Designing a minibinder for a bacterial response regulatory domain

The target is a bacterial response regulatory domain-containing protein, possibly one domain of it: MENKLNCILLVDDDVATNFINKKIIQKADIIEHIQVALNGKEALEYLCNKGKFESIENQYPQPQLILLDINMPVMDGWEFIEAYRDLEIENKENIVIIMLSSSFNPADKAKAESIPEISEFRQKPMSKEALLEIIATNFPEQVKDTVL

The starting design is a 94-residue minibinder: YRSRREFIRENISRIRRLMRPVIERVLASGDEAARRELEESIRLIFAILQLLEEDLEELEEEEEEEEEEEEDEEDYRELVRIAMQHLRRFYRIF

The target site combines hydrophobic residues (Ala16, Phe19, Ile20, Ile24, Pro125) with the charged Lys23 and Lys27 and accessible backbone at Ser102 and Lys124. The binder meets it with helices 2 and 3. Each step mutates the reference, meaning the best binder design so far. All structures and outcomes here are computed predictions, untested by experiment.

Step 1. What happens with leucine in place of Arg43 and aspartate in place of Glu78? Prediction: the pair impairs binding, and the reference stays. On helix 2, Arg43 hydrogen-bonds to the target backbone at Ser102 and Lys124, which a leucine side chain cannot do. On helix 3, Glu78 rests against target Phe19. The variant cannot be placed reliably, so blaming lost hydrogen bonds is an inference.

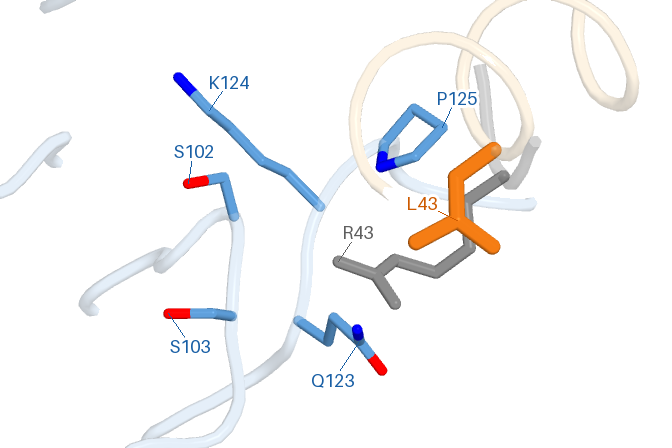
Leucine (orange) in place of binder Arg43 (gray), with target Ser102, Gln123 and Lys124 in blue. These views use one predicted model apiece and draw its polar contacts as dashes; a bond that most other predictions lack is treated as absent in the text.

Step 2. What about tyrosine in place of Arg43 and lysine in place of Glu54? Prediction: a large loss, so neither is kept. The variant has no dependable bound structure. Tyrosine probably cannot reproduce arginine's backbone bonds, and position 54, which grazes target Lys27 from helix 2, may now repel it.

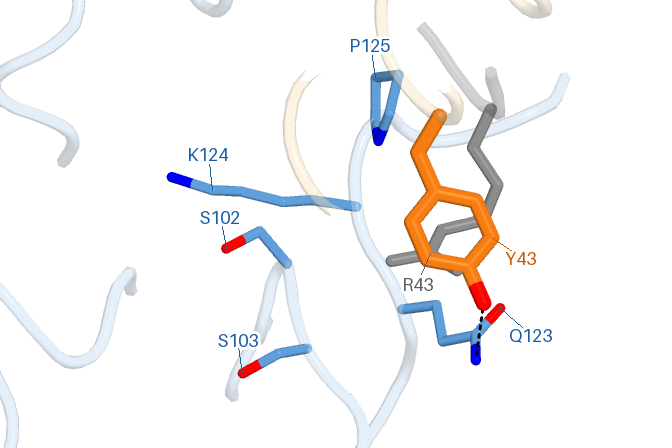
Tyrosine in place of binder Arg43, near target Ser102, Gln123 and Lys124.

Step 3. How does helix 2 fare with tyrosine in place of Leu44 and serine in place of Asp55? Prediction: this is expected to be a much stronger binder, and it becomes the reference. Tyr44 keeps leucine's contacts with target Ile20 and Pro125, and adds packing and a hydrogen bond with Thr17. Ser55 trades a salt bridge to target Lys27 for a hydrogen bond, and binder Gln50 gains a hydrogen bond to target Glu129. Tyrosine's reach and polar tip plausibly help, though neither mutation is tested alone.

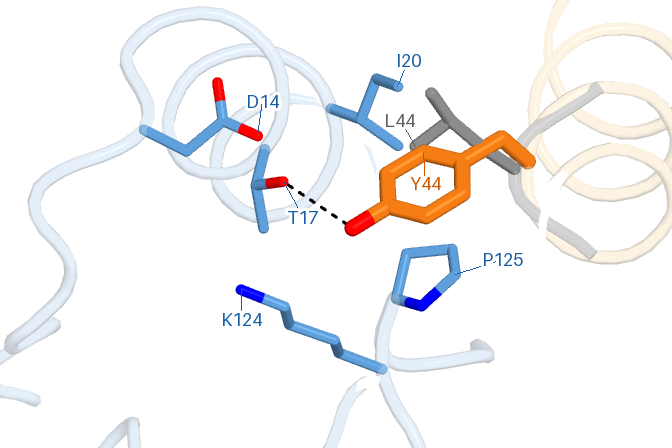
Tyrosine in place of binder Leu44, with target Thr17, Ile20 and Pro125.

Step 4. What follows from glutamine in place of Tyr44 and tyrosine in place of Glu54? Prediction: the mutations are very damaging and are dropped. The binding geometry becomes uncertain. Glutamine can form hydrogen bonds but may cover target Ile20 and Pro125 less well than a ring, while Tyr54 removes a negative charge near target Lys27 and Lys128.

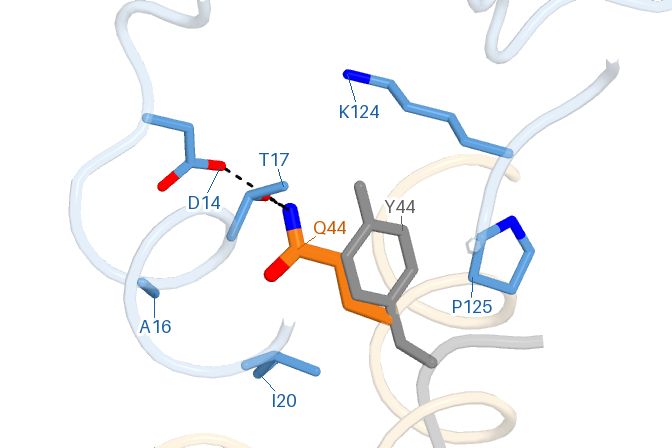
Glutamine in place of binder Tyr44, with target Thr17, Ile20 and Pro125.

Step 5. And tyrosine in place of Ala47, with glutamate in place of Asp75? Prediction: binding diminishes sharply, and the reference holds. Ala47 on helix 2 lightly touches target Ile20, Ile24 and Pro125, where a ring may not fit. Asp75 on helix 3 contacts target Phe19 and forms a salt bridge with Lys23, which a longer side chain could disturb. Without a trustworthy model of the complex, both explanations are tentative.

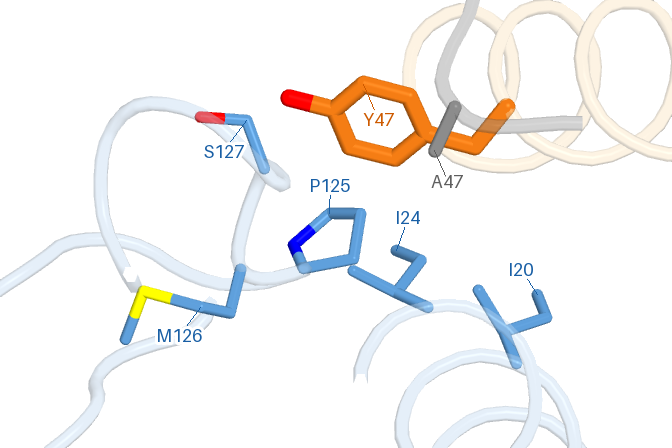
Tyrosine in place of binder Ala47, with target Ile20, Ile24 and Pro125.

Step 6. What do glycine in place of Glu63 and phenylalanine in place of Glu78 do? Prediction: they improve binding and enter the reference. Phe78 retains the contact with target Phe19 and also reaches Val15, suggesting that this nonpolar patch prefers a ring to a carboxylate. Position 63, in a loop, has no lasting target contact before or after.

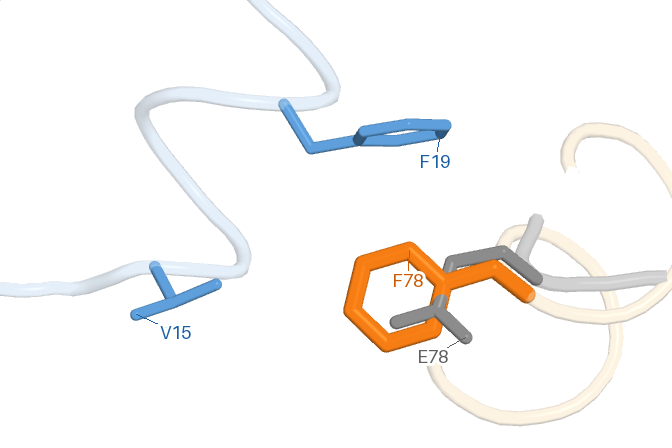
Phenylalanine in place of binder Glu78, with target Val15 and Phe19.

Step 7. What comes of histidine in place of Tyr1, isoleucine in place of Glu40, valine in place of Ile48 and serine in place of Gln85? Prediction: the set is advantageous, and all four carry forward. On helix 2, Ile40 lies against target Ser102 and Ser103, whereas the reference's glutamate only skims Ser102. That closer fit may outweigh Val48's reduced contact with target Ile20 and the loss of Gln50's bond to target Glu129. Positions 1 and 85 remain outside the interface.

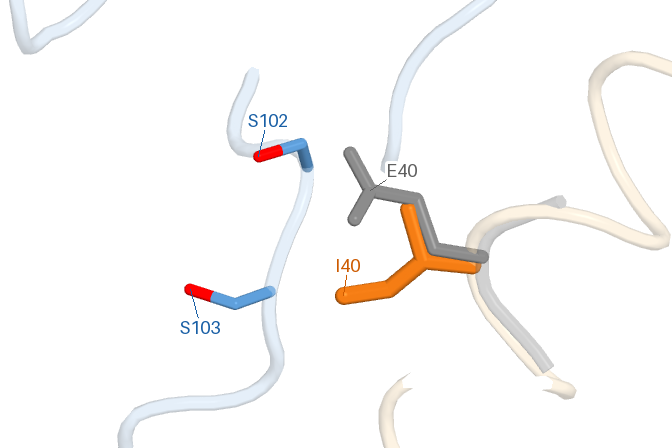
Isoleucine in place of binder Glu40, with target Ser102 and Ser103.

Step 8. What about glutamate in place of Pro21 and asparagine in place of Arg92? Prediction: both are tolerated, with no clear change, and the reference stays. These positions, on helices 1 and 3, make no persistent target contact in either design.

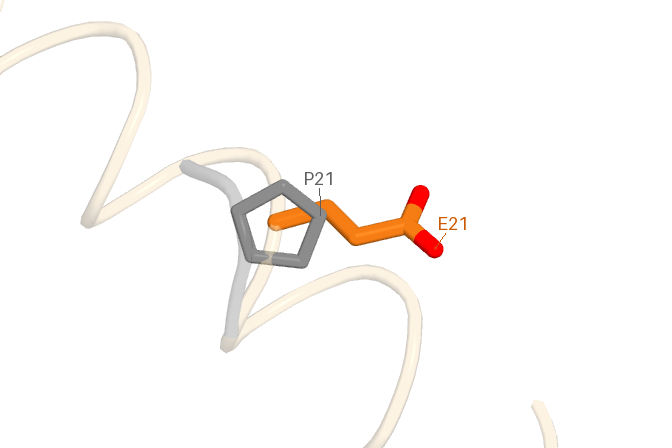
Glutamate in place of binder Pro21, with no target residue close enough to draw.

Step 9. What happens with lysine in place of Tyr44, histidine in place of Leu51, asparagine in place of Glu54 and tryptophan in place of Asp75? Prediction: a far weaker binder is expected, and none is kept. In the reference, Leu51 on helix 2 nestles among target Ile20, Ile24, Lys23 and Lys27. The variant's placement is unresolved, but Lys44 and His51 probably suit the hydrophobic surface poorly, and the other mutations remove negative charges near target lysines.

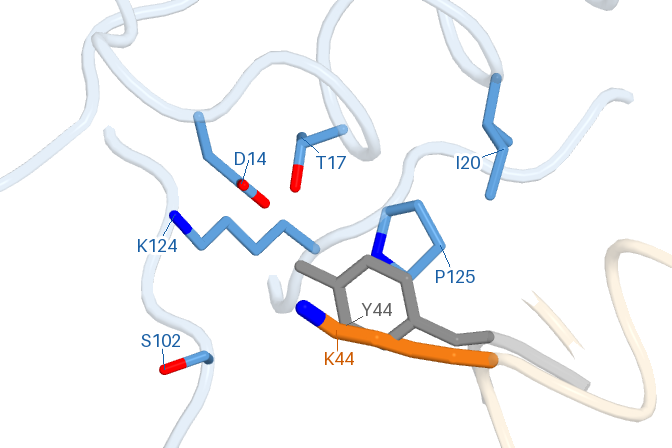
Lysine in place of binder Tyr44, overlaid on the reference pose, with target Thr17, Ile20 and Pro125.

Step 10. How does leucine in place of Arg43 fare alongside tyrosine in place of Asp75? Prediction: binding is severely impaired, leaving the reference unchanged. No reliable complex emerges. The likely cost is that these side chains can supply neither the bonds to the target backbone nor the salt bridge to target Lys23.

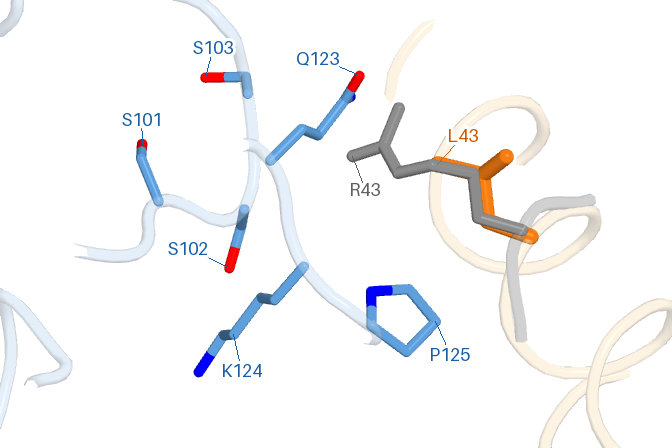
Leucine in place of binder Arg43, with target Ser102, Gln123 and Lys124.

Step 11. What of phenylalanine in place of Tyr44, glycine in place of Ala47, valine in place of Glu54 and tyrosine in place of Phe78? Prediction: a loss, so the reference stands. Phe44 preserves the packing but lacks the hydroxyl that bonds to target Thr17. Gly47 gives up alanine's light contacts, Val54 no longer brushes target Lys128, and Tyr78 loses target Val15. Binder Arg43 also exchanges its bond to target Lys124 for one to Gln123, and Leu51 loses target Lys27. No single cause can be isolated.

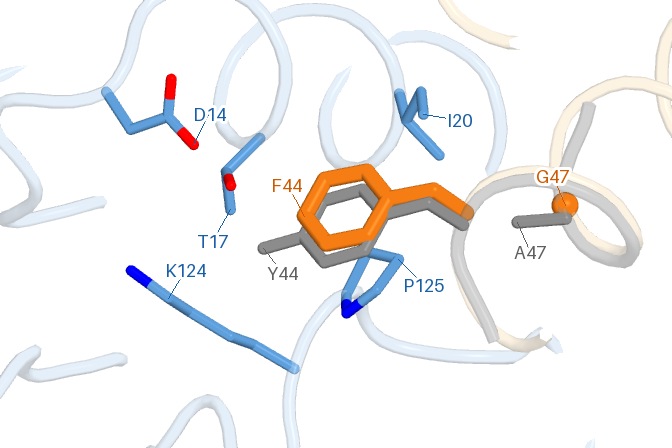
Phenylalanine and glycine in place of binder Tyr44 and Ala47, with target Thr17, Ile20 and Pro125.

Step 12. What results from phenylalanine in place of Tyr44, tyrosine in place of Ala47, isoleucine in place of Leu51 and leucine in place of Ile82? Prediction: the combination is highly damaging and is set aside. All four original residues touch target Ile20, with Ile82 also meeting target Ala16 from helix 3. The new contacts cannot be determined, but crowding by Tyr47 would fit both this result and step 5.

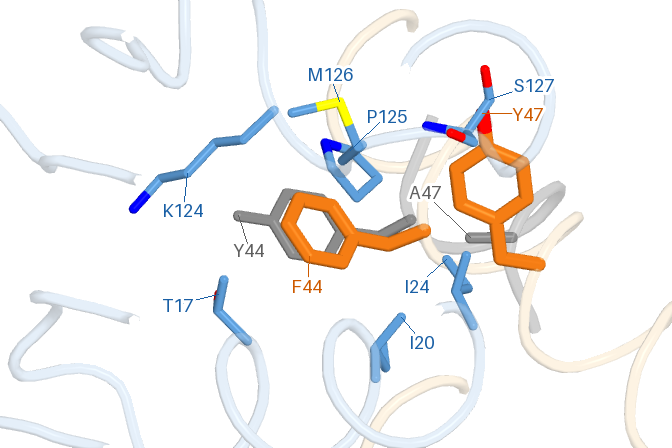
Phenylalanine and tyrosine in place of binder Tyr44 and Ala47, with target Thr17, Ile20, Ile24 and Pro125.

Step 13. What do leucine in place of Ile8 and arginine in place of Met19 do? Prediction: binding is essentially unchanged, and neither is adopted. Both sit on helix 1, where neither the old nor the new side chains engage the target consistently.

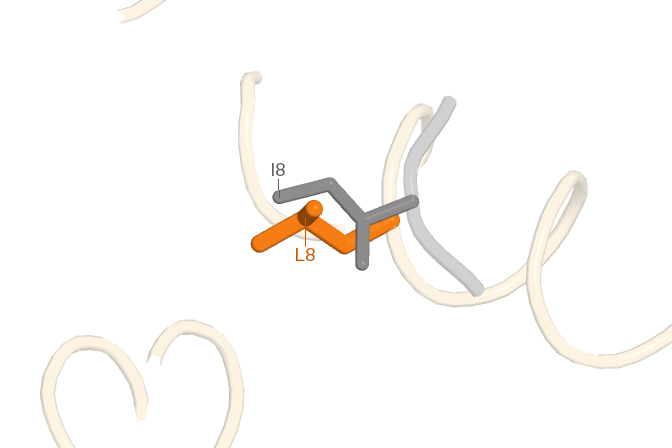
Leucine in place of binder Ile8, with no target residue close enough to draw.

Step 14. And alanine in place of both Ser13 and Glu74? Prediction: the pair is neutral, and the reference remains. Position 13 on helix 1 and position 74 on helix 3 lack sustained target contacts either way, even though the latter adjoins binder Asp75.

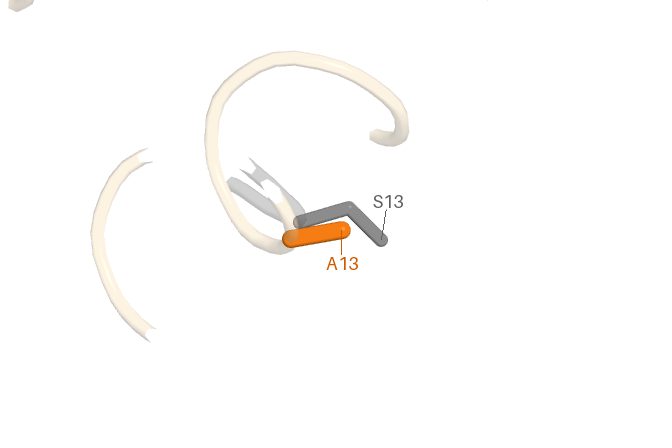
Alanine in place of binder Ser13, with no target residue close enough to draw.

Step 15. What follows from glutamate in place of Ile40, leucine in place of Tyr44, glutamate in place of Phe78 and glycine in place of Arg92? Prediction: a large loss, and the mutations are dropped. Leu44 keeps target Ile20 but loses Thr17 and Pro125, Glu78 loses target Val15, and Arg43 loses its bond to the backbone of target Lys124. These losses probably outweigh Val48's closer contact with target Ile20. Glu40 still meets target Ser102 and Ser103, and position 92 stays out of contact.

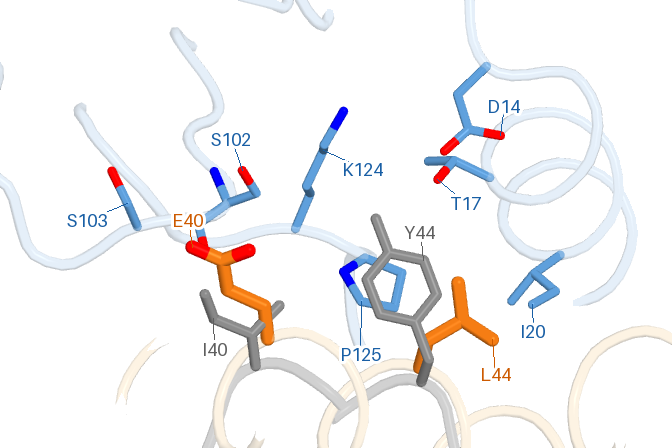
Leucine and glutamate in place of binder Tyr44 and Ile40, with target Thr17, Ile20, Ser102 and Pro125.

The best design comes from step 7, includes the mutations of steps 3 and 6, and is predicted to bind far better than the start: HRSRREFIRENISRIRRLMRPVIERVLASGDEAARRELEISIRYIFAVLQLLEESLEELEEEGEEEEEEEEDEEDYRFLVRIAMSHLRRFYRIF

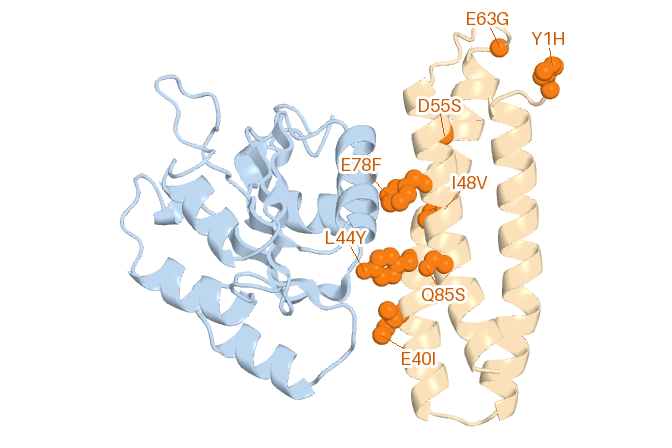
The final complex, with the target pale blue, the binder pale orange and side chains that differ from the start as orange spheres.

What does this target want from a binder? On helix 2, the predictions favor isoleucine at 40 against target Ser102 and Ser103, arginine at 43 to bond with the target backbone, and tyrosine at 44 to cover target Ile20 and Pro125 while bonding to Thr17. Nonpolar Leu51, Phe78, Leu79 and Ile82 cover the target's helical surface from Val15 to Ile24. The target's lysines take acidic or polar partners: binder Asp75 for Lys23, and Ser55 and Glu58 for Lys27.

The predictions disfavor designs that replace Arg43, Tyr44, Leu51 or Asp75, or put a bulky ring at 47. Every variant lacking Glu54 also fares worse, despite that residue's faint contacts. Because the mutations always come in groups, each of these preferences remains an inference.